# Side-chain changes in a minibinder against a DUF7222 protein

The target was a DUF7222 domain-containing protein from Terasakiella brassicae. Its binding site spanned helices and loops, with an aromatic patch bordered by acidic side chains and exposed backbone. All structures and binding outcomes described here came from computation, and none was measured.

Target sequence: MTTATEQSRLITVLDDIIQNDPHSMKAHIAQIIMDHDAPENYLSNILNYGCVCGCVPEMIYYSDTHAFYDQYYYEIEELRQSFEEEIGCAIEVQYDLKNFFAWFAFEHTAYQIANEAELDF

Starting binder, 69 residues with three helices: MRRLSPLERFSELVSRAGRMIRRGAPDEEILEVFEELDRVIEEVGGYEHLREGMRALLRQLVEIYEASR

The predicted pose of the binder on its target:
């Protein structure tokens, strides 16, 4: 259950992220969360149910995940490279894999935001 | 303590399969992980484009495995 103090901390963290680097992928995702009617509940849903229950952020859900991947190509590619190192195999990004890595980057970033806000869902 | 999302479970299993392929684990053990990956993909609801991406990644992992034999 979310307290008023936790919600206030999240809003402060989101605002700081957006102002610090407004063109970054993290700021884009922070803005999506901040614009939701209940940001903390939305973030909790992303982290617990993300790809399962239709809790897709509006940008990814209503937009081309390929456009998101292309817009943040270098940031997402860093995450893909880390993923390759973990599995020990090179991965060839194809049309369908942009969808996977856009989602992978989104959930990874949402987790980082939750950690910065000291939220443990 | 937080449960792993289907995406987190998928990623963990892909990593496991990759390590098993590299160390030369028995084929039946690697194939069992591929079967579990297939099951995780089916648990993803509502987002066909994500499932398609997960299938594409599994397909590449299978290709890497087949090339390693």
């Amino acid at each position: 259950m979310t307290t008023a103090t936790e919600q206030s901390r999240l809003i402060t963290v989101l605002d700081d992220i957006i102002q610090n680097d407004p063109h970054s992928m993290k700021a884009h995702i922070a803005q999506i969360i901040m614009d939701h009617d209940a940001p903390e509940n939305y973030l909790s849903n992303i982290l617990n149910y993300g790809c399962v229950c239709g809790c897709v952020p509006e940008m990814i859900y209503y937009s081309d995940t390929h456009a998101f991947y292309d817009q943040y190509y270098y940031e997402i590619e860093e995450l893909r490279q880390s993923f390759e190192e973990e599995i020990g195999c090179a991965i060839e990004v194809q049309y369908d894999l942009k969808n996977f890595f856009a989602w992978f980057a989104f959930e990874h970033t949402a987790y980082q935001i939750a950690n910065e806000a000291e939220l443990d869902f | 303590m937080r449960r792993l999302s289907p995406l987190e479970r998928f990623s963990e299993l892909v990593s496991r399969a990759g390590r098993m392929i590299r160390r030369g684990a028995p084929d039946e053990e690697i194939l069992e992980v591929f079967e579990e990956l297939d099951r995780v993909i089916e648990e993803v609801g509502g987002y066909e484009h994500l499932r398609e991406g997960m299938r594409a990644l599994l397909r590449q992992l299978v290709e890497i495995y087949e090339a390693s034999r």

Each mutant was made from the running best, initially the starting binder, and compared with it.

## Mutant 1: G45E + Y47S + E52R + G53A

In the binder loop before helix 3, G45 grazed target C51 and V52, and Y47 hydrogen-bonded to target G54's backbone. On helix 3, E52 sat near the like-charged target D96, and G53 lay lightly against target D96, L97 and F100.

Predicted binding was greatly reduced, and no reliable pose emerged. Arginine should suit a nearby aspartate, so losing the tyrosine or either glycine may have outweighed any benefit.

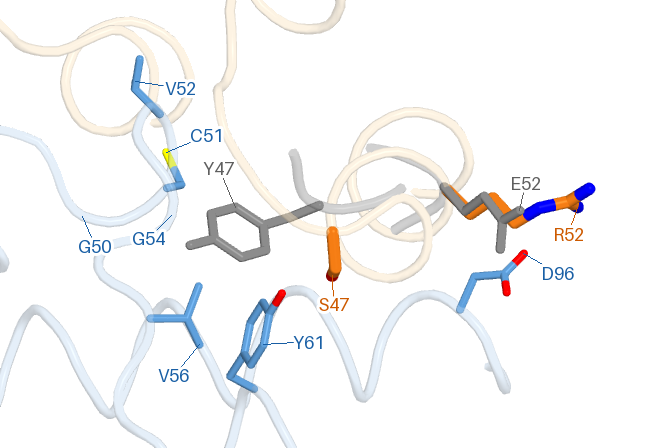
Y47S and E52R laid onto the earlier pose near target G54 and D96, with old side chains gray, new ones orange and target residues blue. Each close-up shows one of several predicted models, with close polar atoms joined by dashes; a bond that most other predictions lack is treated as absent in the text.

## Mutant 2: L7R + Q60N

Binder L7, on helix 1, rested against target F100, W103 and E107, while Q60, on helix 3, hydrogen-bonded to target E92's backbone.

The pair was predicted to impair binding severely, leaving the pose uncertain. Arginine probably put charge into a nonpolar patch, and the shorter asparagine may have fallen short of the backbone.

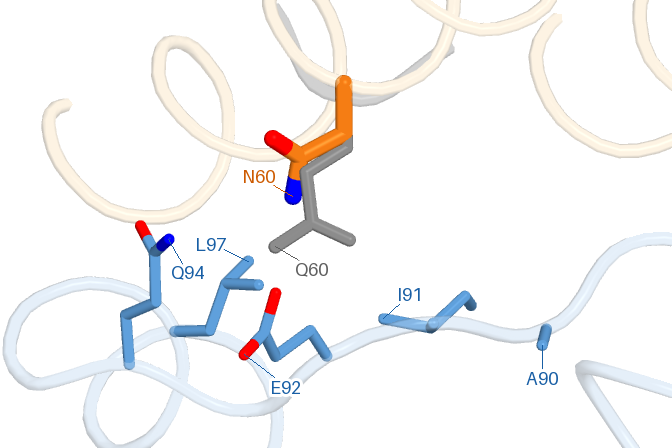
Q60N laid onto the earlier pose near target I91 and E92.

## Mutant 3: L50R + G53F

Both changes fell on binder helix 3, where L50 contacted target C51 and W103, and G53 skimmed target D96, L97 and F100.

Predicted binding was reduced. No dependable complex was available to inspect, but buried charge or crowding by the new ring were plausible causes.

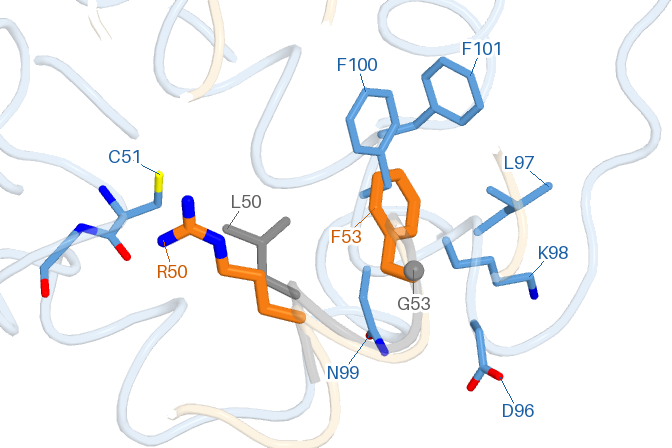
L50R and G53F laid onto the earlier pose near target C51, L97 and F100.

## Mutant 4: Y47L + H49T + M54F + I64E

Binder Y47 bonded to target G54's backbone. Along helix 3, H49 met target T65 and N99, M54 met target F100, and I64 met target C89.

Together the changes were predicted to impair binding. The binder could not be placed with confidence, so contacts offered no explanation.

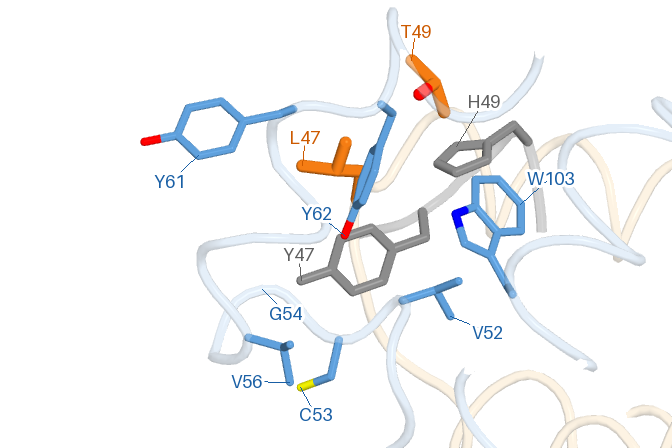
Y47L and H49T near target G54, Y62 and W103.

## Mutant 5: L50D + Q60M

Binder L50 leaned on target C51 and W103, and Q60 held target E92's backbone.

Predicted binding was sharply reduced, with no trustworthy pose. Each change probably mismatched its surroundings: aspartate brought charge to a greasy contact, and methionine lacked glutamine's hydrogen-bonding amide.

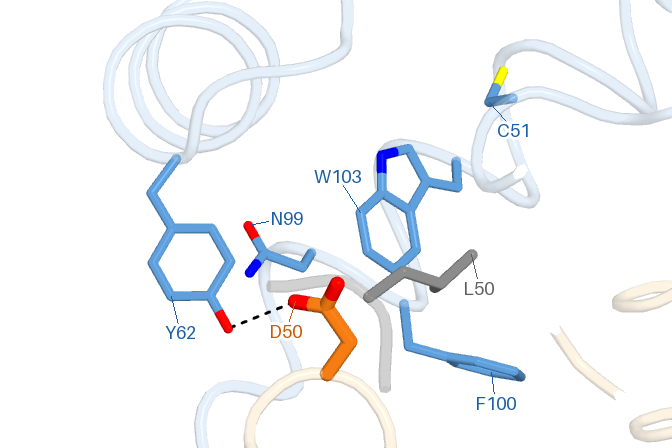
L50D near target C51, F100 and W103.

## Mutant 6: L7F + S15N

On binder helix 1, L7 touched target F100, W103 and E107, and S15 hydrogen-bonded to target E86.

These changes were predicted to impair binding. F7 contacted target F104 and E107, leaving leucine's aromatic partners, and N15 touched target E86 without bonding to it. Binder H49 also lost its backbone bond to target N99. Any of these losses could have contributed.

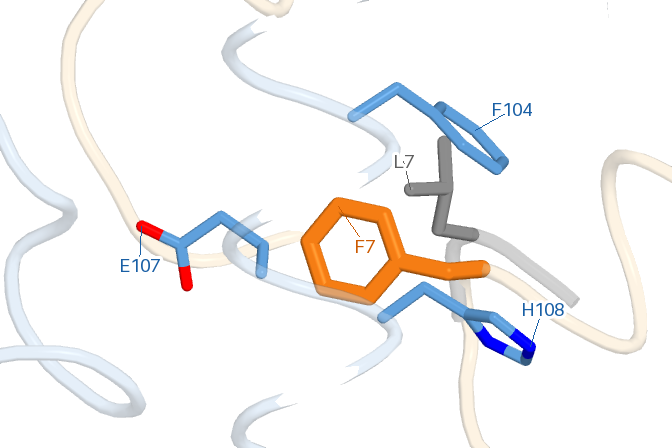
L7F near target F104 and E107, with the old binder laid onto the new pose.

## Mutant 7: V14A + L31E + Y47P + H49S

Binder V14, on helix 1, contacted target F83 and I87, whereas L31, on helix 2, had no lasting target contact. Y47 bonded to target G54's backbone, and H49 lay against target T65 and N99.

Predicted binding was improved, and this mutant became the running best. P47 settled against target I60 and W103. S49 hydrogen-bonded to target I60's backbone, touched target Y62 and kept the backbone bond to target N99. A14 made only faint contact and E31 none that lasted, which suggested, without proving, that the smaller residues at 47 and 49 fitted better.

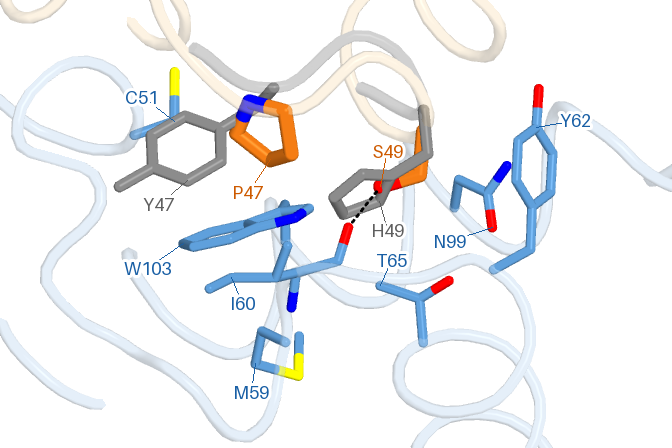
H49S and Y47P near target I60, Y62, N99 and W103.

## Mutant 8: R2L + L50F

In the binder's N-terminal loop, R2 hydrogen-bonded to target Y111 and the backbone of target L47. Binder L50 nestled among target C51, F100 and W103.

The changes were predicted to impair binding strongly, and the pose became unreliable. Leucine could not replace arginine's side-chain bonds, and phenylalanine may have been too bulky.

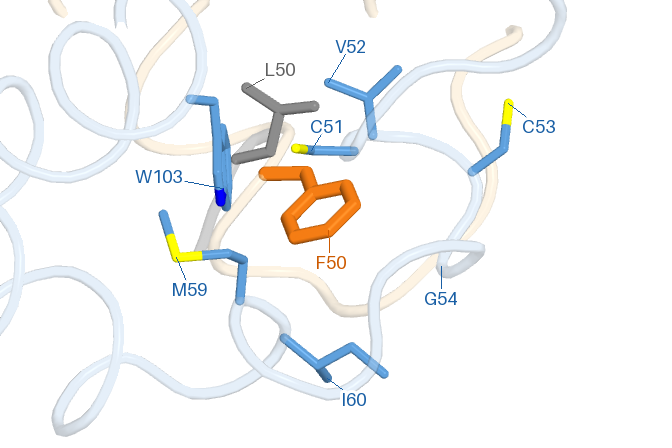
L50F near target C51, I60 and W103.

## Mutant 9: S15I + E52I

Binder S15 now simply touched target E86. E52 rested on target Y62, still close to the negative charge of target D96.

Predicted binding was greatly improved, and both changes were carried forward. I15 reached target F83, E86 and I87, while I52 contacted target Y62 and D96. Elsewhere, binder R19 gained a hydrogen bond to target E86's backbone, S49 gained one to target T65, and L61 met target I87. Wider nonpolar coverage and relief of charge repulsion were likely reasons, though their shares could not be separated.

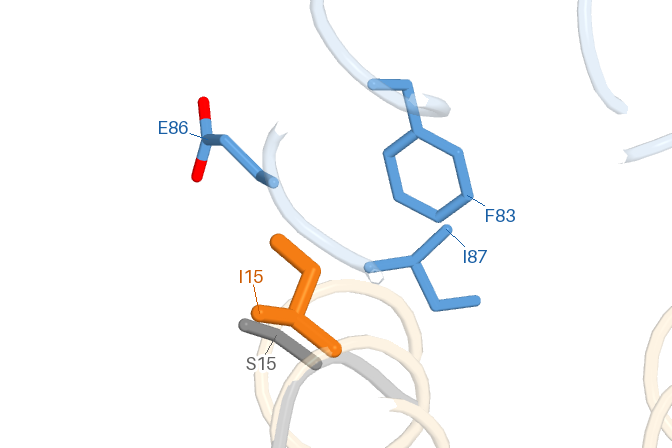
S15I near target F83, E86 and I87.

## Mutant 10: L50Q + A56Q

On binder helix 3, L50 contacted target W103, and A56 sat against target D96 and L97.

With two glutamines, predicted binding was reduced. Q50 touched target V52 and W103, and Q56 hydrogen-bonded to target Q94, but binder R19 lost its bond to target E86 and P47 left target W103. The new bond perhaps failed to repay those losses and the cost of shielding polar groups from water.

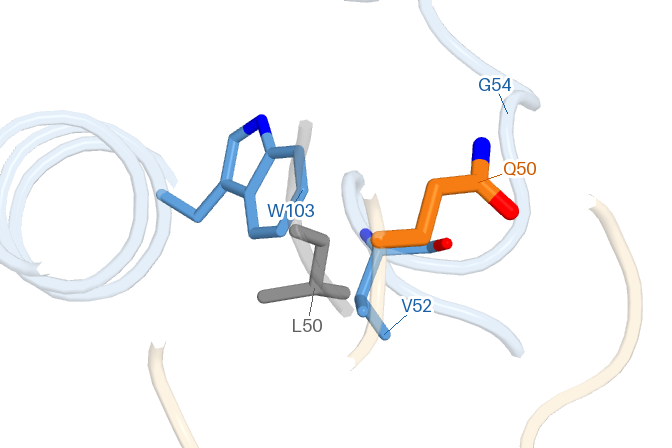
L50Q near target V52 and W103.

## Mutant 11: S5P + L57F

Binder S5, just before helix 1, hydrogen-bonded to target E107. L57, on helix 3, contacted target F83, L97 and F100.

This combination was predicted to impair binding. P5 touched target L47, E107 and Y111 without the hydrogen bond, and F57 added target I87 and I91. However, binder L7 lost target F100, I15 lost target I87, and R19 lost its bond to target E86. The extra contacts seemingly displaced more useful ones.

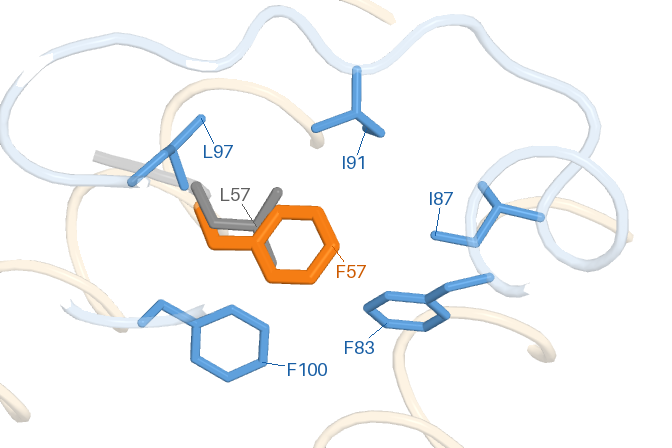
L57F among target F83, I87, I91, L97 and F100.

## Mutant 12: R2K + I15M

Binder R2 both bonded to and lay against target Y111, and I15 covered target F83, E86 and I87.

Predicted binding was reduced. K2 kept only the hydrogen bond, M15 missed target I87, and binder R19 lost its bond to target E86. Branched isoleucine may have filled this spot better than flexible methionine.

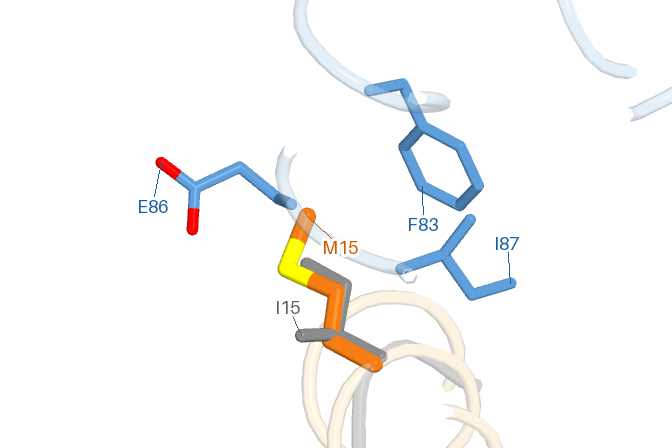
I15M near target F83, E86 and I87.

## Mutant 13: R2D + I52W + G53M + I64W

Binder R2 engaged target Y111, I52 touched target Y62 and D96, and I64 touched target C89. G53 brushed the target helix bearing D96 and F100.

The set was predicted to impair binding severely and gave no credible pose. Three enlarged side chains may have pushed helix 3 off the target.

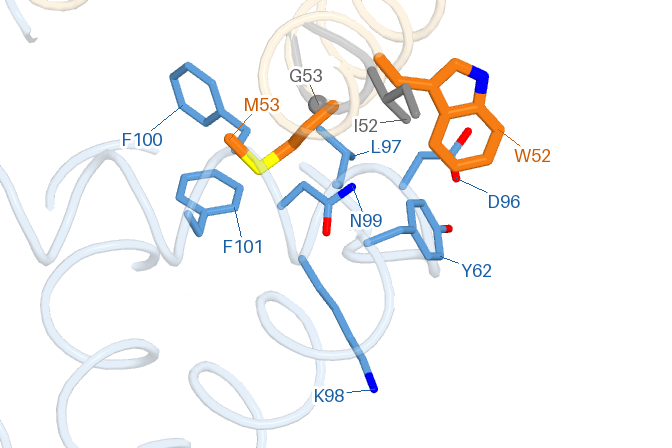
G53M and I52W laid onto the earlier pose near target Y62, D96 and F100.

## Mutant 14: L7F + R19K

On binder helix 1, L7 contacted target F100, W103 and E107, while R19 bonded to the backbone of target E86 and I87.

Predicted binding was reduced. F7 kept leucine's partners and added target F104, but K19 made only glancing contact, and binder S49 lost its bond to target T65. The missing hydrogen bonds probably outweighed the added aromatic contact.

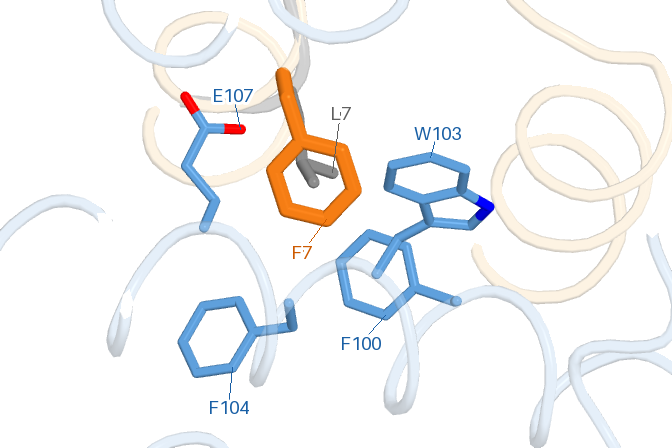
L7F near target F100, W103, F104 and E107.

## Mutant 15: L4K + P47R

Both changes lay in binder loops. L4 had no persistent target contact, and P47 rested on target W103.

The pair was predicted to improve binding and joined the running best. R47 kept contact with target W103, reached target V52, bonded to target G50's backbone and formed a salt bridge with target E107. K4 only grazed target L47 and N48, while binder R3 gained contacts with target N48 and Y49. Arginine was the likelier contributor, its long stem suiting the ring and its charged tip the glutamate.

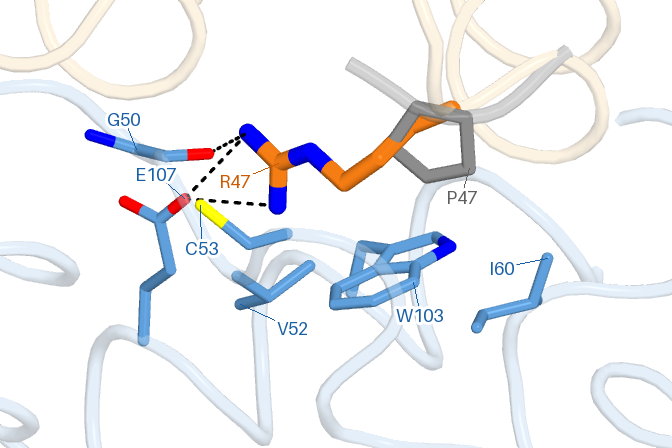
P47R near target G50, V52, W103 and E107.

## Mutant 16: R3S + G18I

Binder R3 lay against target N48 and Y49, and G18, on helix 1, scarcely reached target I87 and C89.

Predicted binding was greatly reduced. S3 touched target N48 and bonded to it through its own backbone, and I18 contacted target I87 and C89. Yet binder R47 lost its hydrogen bond and salt bridge, and L61 left target I87. Bulk at 18 may have shifted the binder enough to disturb distant contacts.

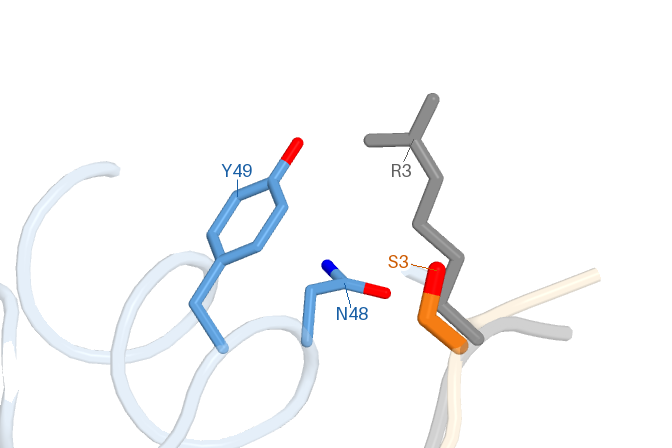
R3S near target N48 and Y49.

## Mutant 17: S5R + R47L

Binder S5 and R47 both engaged target E107, and R47 also contacted target G50, V52 and W103.

Relocating the arginine was predicted to impair binding. R5 took over the salt bridge and bonded to target L47's backbone, while the binder's new L47 touched target C51, I60 and W103. The bond to target G50 was gone, and binder R3 lost target Y49, suggesting that arginine's location mattered beyond its charge.

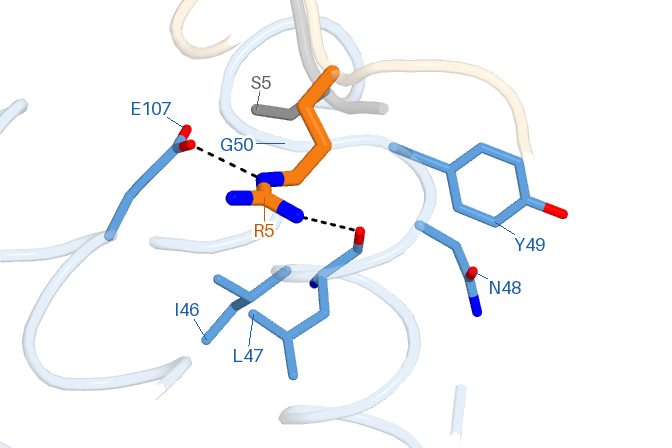
S5R near target L47, G50 and E107.

## Mutant 18: R2E + K4P + P6G + L7A

Binder R2, K4 and P6 now only skimmed the target, mostly around its L47 to G50 stretch. L7 sat against target F100, W103 and E107.

Predicted binding was sharply reduced. E2, P4 and G6 made little or no contact, but A7 touched target F100, W103 and F104, and the binder backbone gained bonds to target E107. These contacts did not explain the drop, although glycine may have destabilized the start of helix 1.

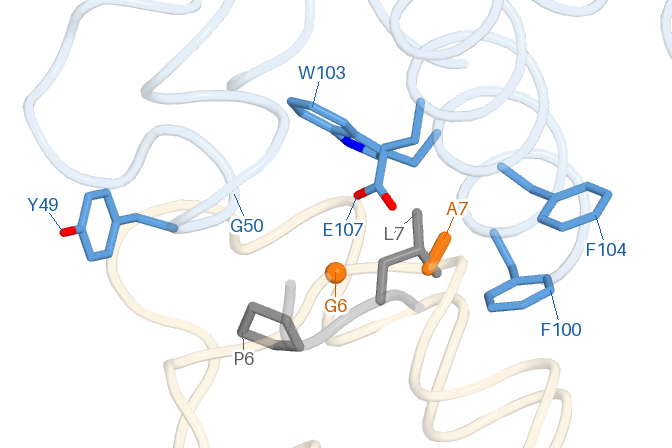
L7A and P6G near target F100, W103, F104 and E107.

## Mutant 19: R3Y + S49L + L50A + L61Y

Binder S49 hydrogen-bonded to target M59, I60, T65, N99 and W103. R3 touched target N48 and Y49, L50 touched target W103, and L61, on helix 3, touched target I87.

These changes were predicted to impair binding heavily, and no convincing pose remained. Replacing serine's hydroxyl with a larger nonpolar group was one likely cause.

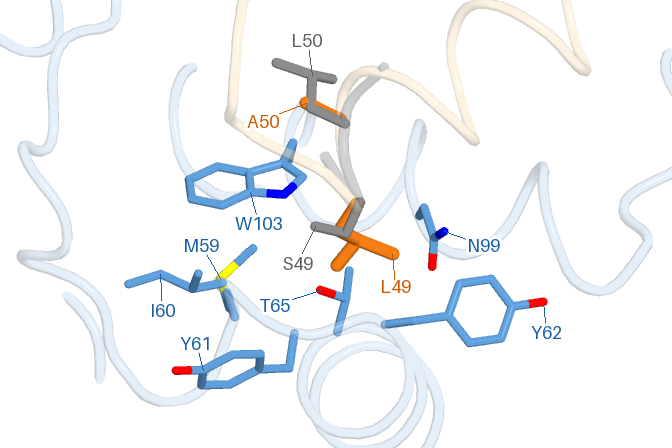
S49L and L50A laid onto the earlier pose near target M59, I60, T65 and W103.

## The resulting design

Mutant 15 was the overall best, carrying L4K + V14A + S15I + L31E + Y47R + H49S + E52I relative to the start. Its predicted binding was greatly improved over the starting binder, and its interface was modelled with confidence.

Final sequence: MRRKSPLERFSELAIRAGRMIRRGAPDEEIEEVFEELDRVIEEVGGRESLRIGMRALLRQLVEIYEASR

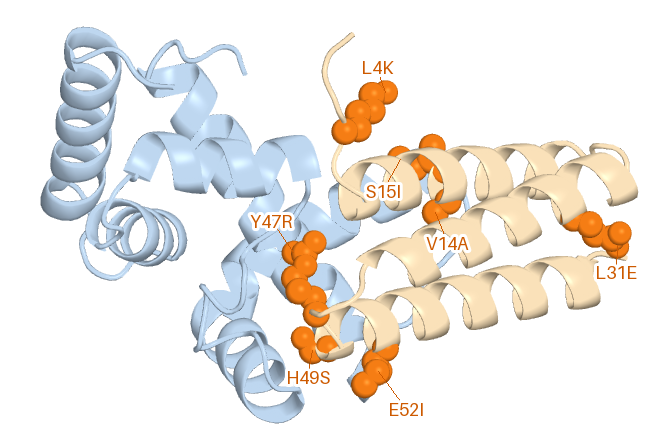
The final complex, with the target pale blue, the binder pale orange and side chains that differ from the start as orange spheres.

## What this target wants from a binder

The predictions favored moderately sized nonpolar side chains over the target's hydrophobic surface. Binder L7, L50, M54 and L57, together with F10, covered the patch around target F100 and W103, while binder I15, L61 and I64 extended across target F83, I87 and C89. Beside target D96, uncharged I52 was favored over glutamate.

Polar residues were favored where they had specific partners: a small serine at binder 49 for target M59, I60 and T65, arginine at 47 for target G50 and E107, and S5 for the same glutamate. Binder R19 and Q60 held the backbone of target E86 and E92, respectively.

The predictions disfavored replacing binder L7 or L50, especially with charged residues, enlarging G18 or G53, and gaining contacts at the expense of existing hydrogen bonds. Because every mutant combined changes, these preferences for individual positions remained inferences.